The target is a ubiquitin-like domain-containing protein from Haladaptatus, and the sequence used here may be just one domain of it.

Target sequence: MQIQIRAYGTPRLALEKKRLIVTVDDGATIGDVLSNLADNHGIDANELVVMKDGIHVRQLDREARQLMDGDQLVLADTIDE

The site spans strand residues Q4, R6, Y8, R19, V49, M51, Q72, V74 and A76, along with neighboring loop residues, among them K18, D53 to H56, G70, D71 and I79 to E81. The binder is an antibody Fv.

Starting design: VH: EVQLQQSGAELVKPGASVKLSCTASGFSSTSNAFHWVKQRPEQGLEWIGRIITSSGETKYDPKFQGKATITADTSSNSAYLQLSSLTSEDTAVYYCSRYDYSRSGGYWGQGTLVTVSA VL: DIQMTQSPSSLSASLGGKVTITCKASQDVGYFLAWYQHKPGKGPRLLIHYTDDLQPGIPSRFSGSGSGRDYSFSISNLEPEDIATYYCLQFYYPWTFGGGTKLEIK

Modelled complex:
């Protein structure tokens, strides 16, 4: 299945593009896609905000959230507290 | 064509309830939320809340907790806003909104006028 | 709760001119800020998403910038169709709109 990645801030610089299509196995989780980005693009999502459907995804939820073909993830710099 | 079609204008009495509808057509399968927004006459936009259609999960602005109830019907691709215990403060135009992530587009309904009059 | 302070509340400008509208968030909202155009009798129209990401079909004379808590929106080469009320929206937290800016062209 194909997952669309949109990037803002430092992950955009790392990808050198606004959008990227990642191909993963059916039933992949958000965590699986983030591991693919770490392996192939050097992106450390532990340092990023990850959003799906306009809702940010907490680190604890990343391994449980399965994706469907055509889903989009948004990556942006962490917001300091 | 991507569209959000809202139900018609409502004229209701204080203390009653009203249920507004918003029906989506042409959205991709990645569209998963409906938002509801209120605008009083000559006022700005206020977020009421949203529903995630796949899970039924809702979230409300605290100001609307107990006033508004958002539901959805996936079979008709629709969302609903129920307003209870109506007062003159509830006289407003109510908008539904939905983002289509595959098209990178934000879409809004035409608005529904609710008039609360004794 | 997040407050969005939008300035100015109203603006008057000449055709072909440029205007700038600002929003200040009470907390850091990162890239998660949008700009909407609203005309009477119609639903709001999304112009800019994620601070500076111009939506498909929106003219390039619309632009956005900012970071953290301070955001700007500009319209250059003003046209009569730009008469509207403009709103910022933060969407990192549950949605909060700015108070709006009414734009008139004289």
């Amino acid at each position: 299945m194909q997952i669309q990645i949109r990037a803002y801030g430092t992950p955009r610089l790392a990808l050198e593009k606004k959008r990227l299509i990642v191909t993963v196995d059916d039933g992949a989780t958000i965590g699986d896609v983030l591991s693919n980005l770490a392996d192939n693009h050097g992106i450390d999502a532990n340092e990023l905000v990850v959003m799906k459907d306009g809702i940010h995804v907490r680190q604890l939820d990343r391994e449980a959230r399965q994706l469907m073909d055509g889903d989009q993830l948004v990556l942006a710099d962490t917001i300091d507290e | 064509e991507v569209q959000l079609q809202q139900s018609g204008a409502e004229l209701v009495k204080p203390g009653a309830s009203v249920k507004l509808s918003c029906t989506a057509s042409g959205f991709s399968s990645t569209s998963n939320a409906f938002h509801w927004v209120k605008q009083r006459p000559e006022q700005g936009l206020e977020w009421i809340g949203r529903i995630i259609t796949s899970s039924g999960e809702t979230k409300y602005d605290p100001k609307f907790q107990g006033k508004a109830t958002i539901t959805a019907d996936t079979s008709s691709n629709s969302a609903y806003l129920q307003l209870s215990s109506l007062t003159s403060e509830d006289t407003a135009v109510y908008y539904c909104s939905r983002y289509d992530y595959s098209r990178s587009g934000g879409y809004w309904g035409q608005g529904t006028l609710v008039t609360v009059s004794a | 709760d997040i407050q969005m302070t939008q300035s100015p509340s109203s603006l008057s400008a000449s055709l072909g001119g440029k205007v700038t509208i600002t929003c200040k968030a009470s907390q850091d909202v990162g890239y998660f800020l949008a700009w909407y155009q609203h005309k009477p009798g119609k639903g709001p129209r999304l112009l800019i998403h994620y601070t500076d990401d111009l939506q498909p079909g929106i003219p390039s004379r619309f632009s956005g910038s900012g970071s953290g808590r301070d955001y700007s929106f500009s319209i250059s080469n003003l046209e009569p169709e730009d008469i509207a009320t403009y709103y910022c929206l933060q969407f990192y937290y549950p949605w909060t709109f700015g108070g709006g800016t009414k734009l008139e062209i004289k």

Binder residues carry the prefix H: (heavy chain) or L: (light chain), and target residues have none. Numbering runs sequentially along each chain and follows no antibody scheme. All structures and outcomes here are computed predictions, untested by experiment. Each variant is built on and compared with the baseline, the best design so far.

## Variant 1: H:T30S

H:T30S, in CDR-H1, ranks about the same as the starting design, which remains the baseline. The threonine rests against target G70, whereas serine, lacking the methyl group, only grazes target D53. The G70 contact appears to contribute little.

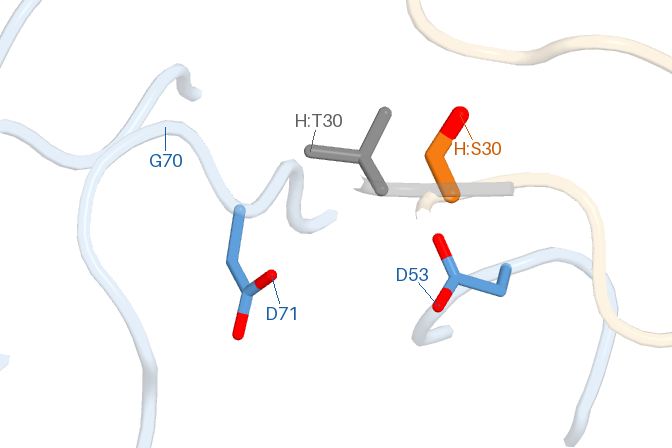
H:T30S near target D53, G70 and D71, with the old side chain in gray, the new one in orange and target residues in blue. The close-ups each come from a single predicted structure, whose polar contacts are dashed; the text counts only contacts that most of the models share.

## Variant 2: H:I52L, L:F32V, L:Y50I, L:D53Y

Together, H:I52L, L:F32V, L:Y50I and L:D53Y score below the baseline and are dropped. In the baseline, H:I52 lies against I55, L:F32 covers V49, M51, A76 and I79, and L:Y50 touches Y8 and V74. L:D53 forms salt bridges with R6 and K18, and both contacts and hydrogen-bonds to Y8.

The variant cannot be placed reliably on the target, so its new contacts are unknown. Shrinking two aromatics and removing an acid could all hurt, but their effects cannot be separated.

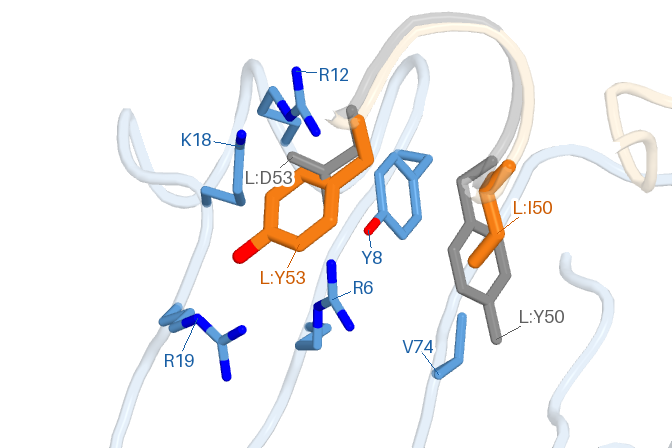
L:D53Y and L:Y50I laid onto the earlier design's pose, with target R6, Y8, R12, K18, R19 and V74.

## Variant 3: L:Y50Q

The calculation disfavors L:Y50Q, and the baseline stands. The tyrosine in CDR-L2 offers a broad, flat surface to Y8 and V74. With glutamine the binding geometry is uncertain, plausibly because a flexible polar side chain is a poor substitute for a ring against these residues.

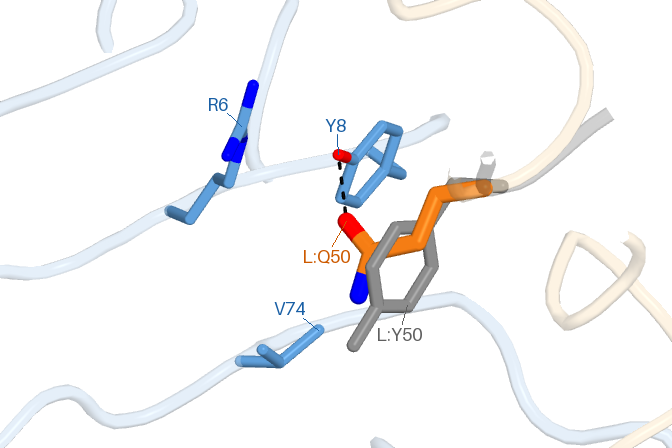
L:Y50Q with target R6, Y8 and V74.

## Variant 4: L:D28S

L:D28S leaves the ranking essentially unchanged and is not kept. The aspartate in CDR-L1 leans on I79. Serine instead contacts E81 and hydrogen-bonds to it through its own backbone, while H:S104 gains a hydrogen bond to R6. The new contacts bring no net benefit, suggesting that this edge of the site tolerates different arrangements.

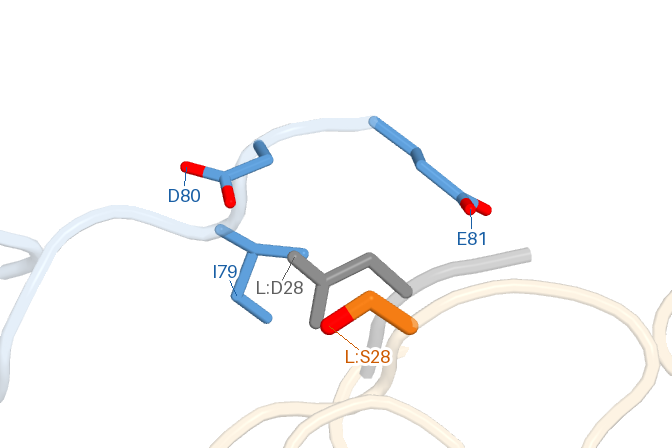
L:D28S with target I79, D80 and E81.

## Variant 5: H:T53P

H:T53P scores level with the baseline, which stays in place. Neither threonine nor proline at this CDR-H2 position makes a lasting contact with the target. Elsewhere, H:S31 picks up a hydrogen bond to target D53, with no evident payoff.

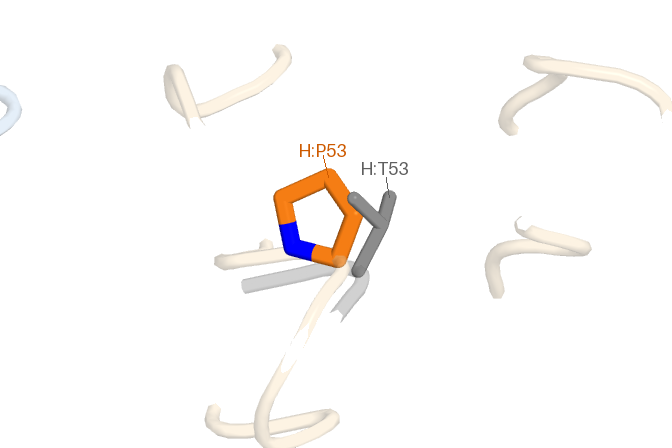
H:T53P, with no target residue close enough to be drawn.

## Variant 6: L:Y92T

L:Y92T is predicted to weaken binding and is discarded. The tyrosine in CDR-L3 spans V49, H56 and I79, and the threonine variant has no dependable placement. A short, branched side chain probably cannot cover the same surface.

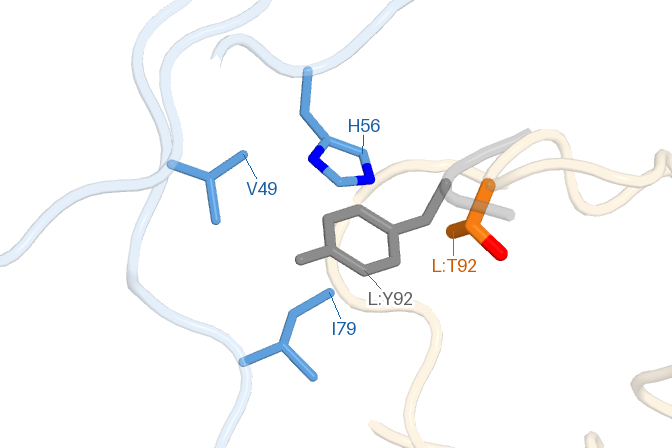
L:Y92T laid onto the earlier design's pose, with target V49, H56 and I79.

## Variant 7: H:N32P, L:Y31N, L:F32L, L:Y92E

The combination of H:N32P, L:Y31N, L:F32L and L:Y92E ranks worse, so the baseline is retained. Before the edits, H:N32 hydrogen-bonds to target D53, L:Y31 sits against Y8 and G9, and L:F32 and L:Y92 share the patch around V49 and I79.

No trustworthy arrangement emerges afterward. Proline has no side-chain hydrogen-bonding group, three rings disappear, and glutamate brings charge to a largely nonpolar patch. Any of these could contribute.

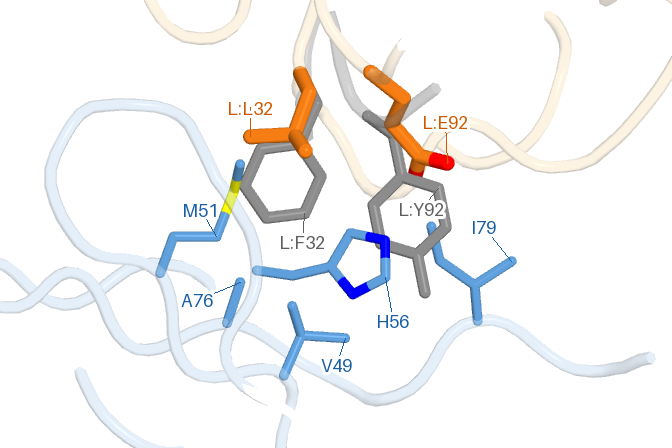
L:F32L and L:Y92E laid onto the earlier design's pose, with target V49, M51, H56, A76 and I79.

## Variant 8: L:D53I

L:D53I scores below the baseline and is set aside. Isoleucine can reproduce neither the aspartate's salt bridges to R6 and K18 nor its hydrogen bond to Y8, and the model finds no convincing way to dock the variant. This single edit suggests that the acid helps anchor CDR-L2.

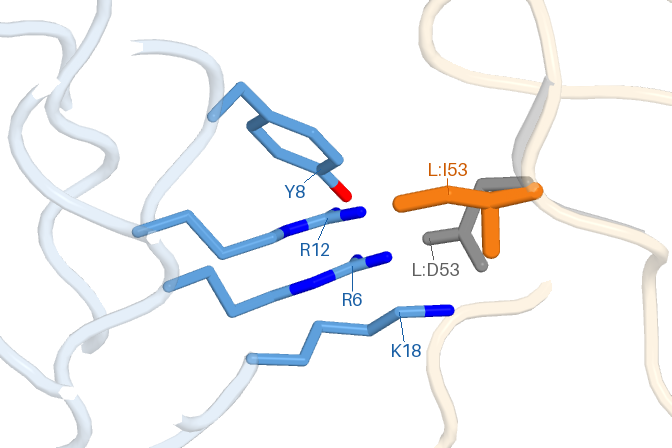
L:D53I laid onto the earlier design's pose, with target R6, Y8, R12 and K18.

## Variant 9: H:S104R

H:S104R, in CDR-H3, is disfavored by the calculation and is not adopted. The serine hydrogen-bonds to R19, with R6 nearby. The arginine variant's position on the target is unresolved, but a bulky positive side chain facing these arginines would be expected to repel them.

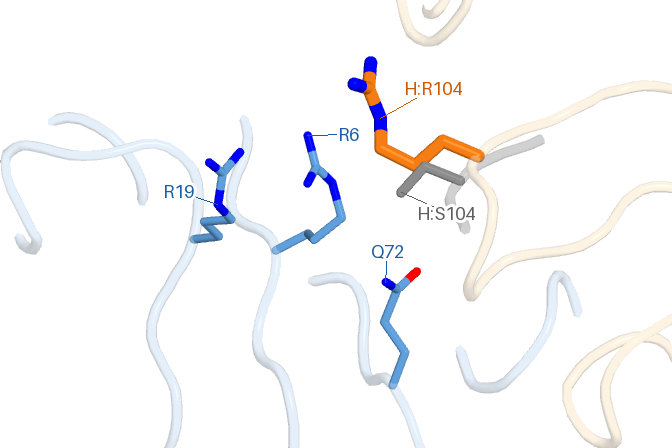
H:S104R with target R6, R19 and Q72.

## Variant 10: H:A33V

H:A33V ranks better and becomes the baseline. The alanine in CDR-H1 has no persistent target contact, and valine just brushes target D53. H:T30 also gains contact with D71. These small changes do not clearly explain the result, though the bulkier side chain may adjust how the loop sits.

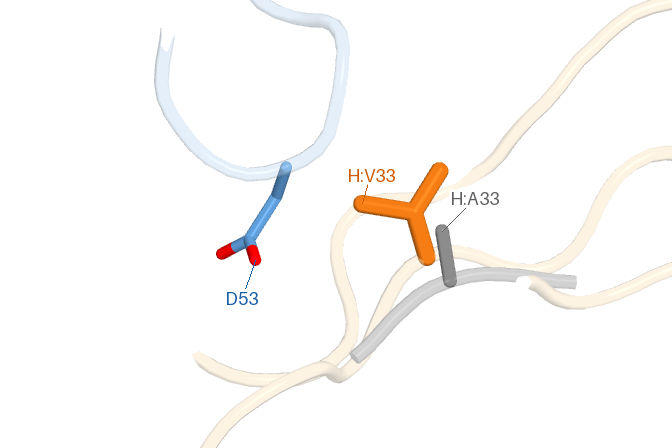
H:A33V with target D53.

## Variant 11: H:S104D

H:S104D is predicted to strengthen binding and is carried forward with H:A33V. In the current baseline, the serine makes only glancing contact with R6, R19 and Q72. Aspartate forms salt bridges with R6 and R19. Read alongside H:S104R, this points to charge complementarity: the target's arginines appear to favor an acidic partner.

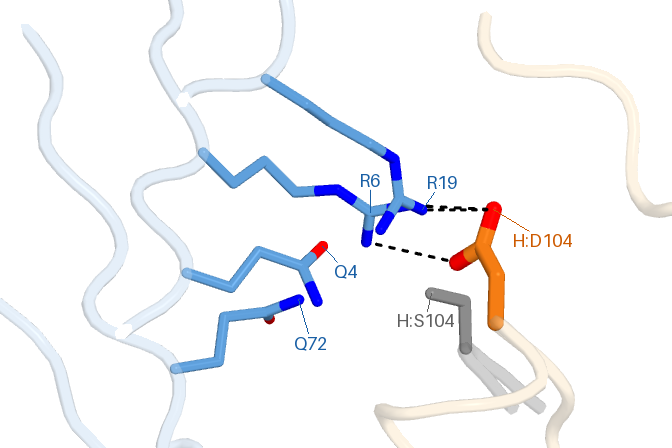
H:S104D with target Q4, R6, R19 and Q72.

## Variant 12: H:T30S, H:G105E, L:D53E, L:P94L

With H:T30S, H:G105E, L:D53E and L:P94L, the design scores above the baseline, and all four edits are kept. In the previous baseline, L:D53 contacts and hydrogen-bonds to Y8, but its only salt bridge is to K18. Glutamate, one methylene longer, retains the Y8 interactions and pairs with R6, K18 and R19.

H:S30 settles against D71, where threonine only skims M68, D69 and D71. Positions H:105 and L:94 make no sustained target contact before or after. Elsewhere, L:F32 gains V74 and L:D52 forms a salt bridge with K18. The glutamate's reach at L:53 is a plausible explanation, but that edit is not tested alone.

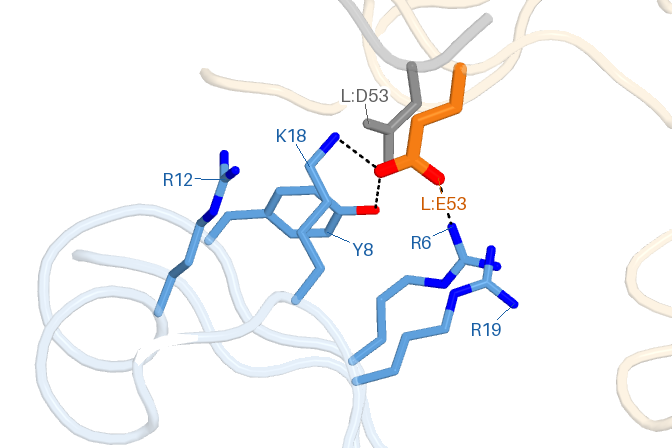
L:D53E with target R6, Y8, R12, K18 and R19.

## Variant 13: H:S30T, H:S102N, H:D104V, L:E53D

The set H:S30T, H:S102N, H:D104V and L:E53D ranks far worse, and variant 12 remains the baseline. H:V104 is only marginally in touch with R6 and R19, where aspartate makes salt bridges. L:D53 keeps its links to R6 and K18 and its hydrogen bond to Y8, but no longer reaches R19. L:D52 loses K18, L:Y50 loses R6, and L:F32 trades V74 for I79.

The gains do not compensate: H:T30 now hydrogen-bonds to D71, H:N102 replaces serine's faint G70 contact with a hydrogen bond to Q4, and L:Y31 touches G9. Reduced charge pairing is a likely cause, though no single edit can be blamed.

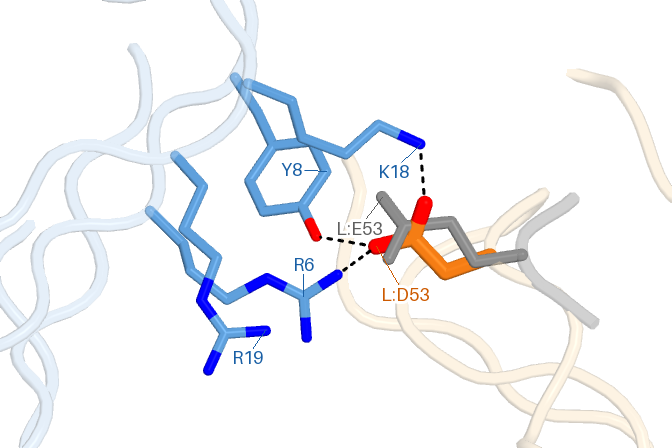
L:E53D with target R6, Y8, K18 and R19.

## Variant 14: H:I52K, H:S102N, L:D28L, L:Y31Q

The calculation disfavors H:I52K, H:S102N, L:D28L and L:Y31Q as a group, and none is retained. H:K52 preserves isoleucine's contact with I55 but places a positive charge near R65. H:N102 again hydrogen-bonds to Q4, while L:L28 and L:Q31 keep their predecessors' contacts with I79 and Y8, respectively.

L:E53 lies more closely against K18, and L:D52 loses its salt bridge to that lysine. This loss and repulsion from R65 may both matter, as may the missing ring at L:31.

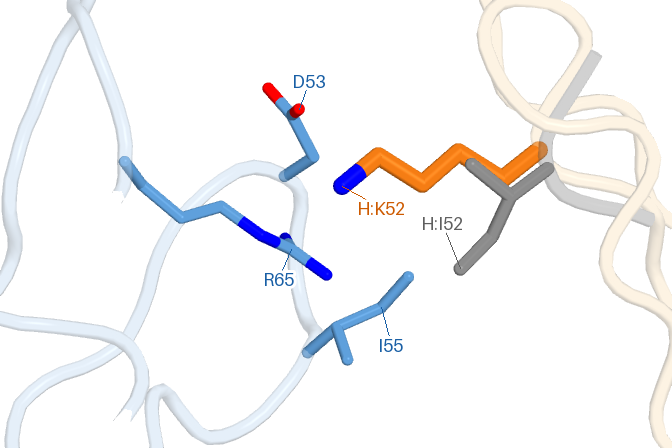
H:I52K with target D53, I55 and R65.

## Variant 15: H:D104W

H:D104W is predicted to weaken binding and is rejected. Tryptophan lies across R6, Q72 and V74 and hydrogen-bonds to Q4 and Q72, but gives up aspartate's salt bridges to R6 and R19. L:Y31 gains G9, while L:Y50 loses R6 and both L:D52 and L:E53 lose their salt bridges to K18. Extra contact surface apparently does not repay the disrupted charge network.

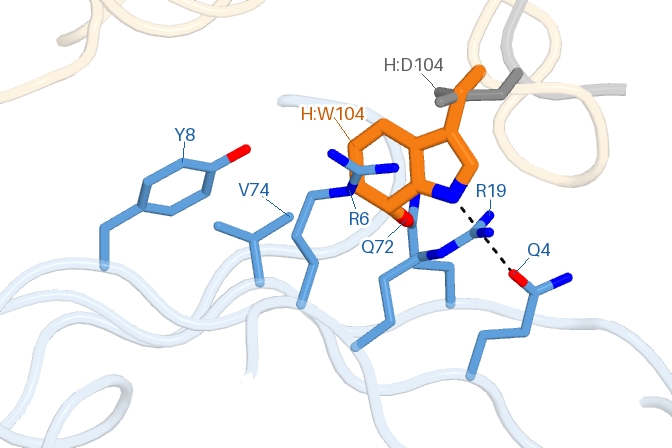
H:D104W with target Q4, R6, Y8, R19, Q72 and V74.

## Final design and target preferences

Variant 12 is the best overall, carrying H:T30S, H:A33V, H:S104D, H:G105E, L:D53E and L:P94L. It ranks far better than the starting design, and its predicted interface is moderately confident.

Final design: VH: EVQLQQSGAELVKPGASVKLSCTASGFSSSSNVFHWVKQRPEQGLEWIGRIITSSGETKYDPKFQGKATITADTSSNSAYLQLSSLTSEDTAVYYCSRYDYSRDEGYWGQGTLVTVSA VL: DIQMTQSPSSLSASLGGKVTITCKASQDVGYFLAWYQHKPGKGPRLLIHYTDELQPGIPSRFSGSGSGRDYSFSISNLEPEDIATYYCLQFYYLWTFGGGTKLEIK

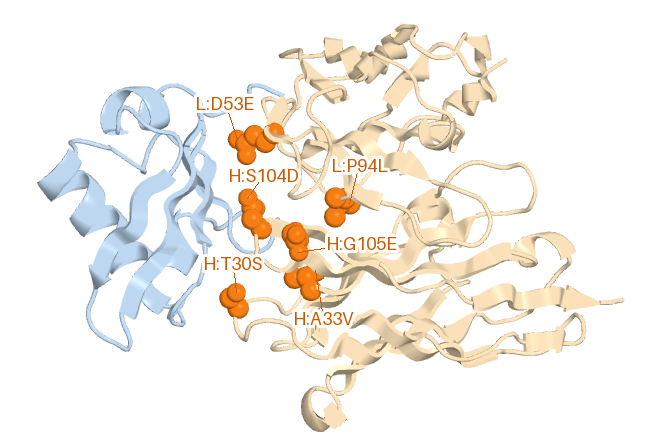
The whole final complex, with the target in pale blue, the binder in pale orange and side chains that differ from the start as orange spheres.

The predictions favor acidic side chains facing target R6, K18 and R19. Aspartate suits H:104, and an acid suits L:53, where the best design has glutamate supported by L:D52.

They also favor keeping aromatic rings on the neighboring surface: L:Y50 against R6, Y8 and V74, and L:Y92 against H56 and I79. L:F32, over M51, V74 and A76, and L:Y31, on Y8, fit this pattern but are changed only in combinations. H:Y101, which contacts target D53 and Q72 and hydrogen-bonds to the G54 backbone, is never varied. Valine is preferred to alanine at H:33, while H:30, H:53 and L:28 tolerate the single edits tried.

The predictions argue against arginine at H:104, against replacing the acid at H:104 or L:53 with a hydrophobic residue, and against small or flexible substitutes for L:Y50 and L:Y92. More tentatively, they discourage a positive charge at H:52, close to target R65.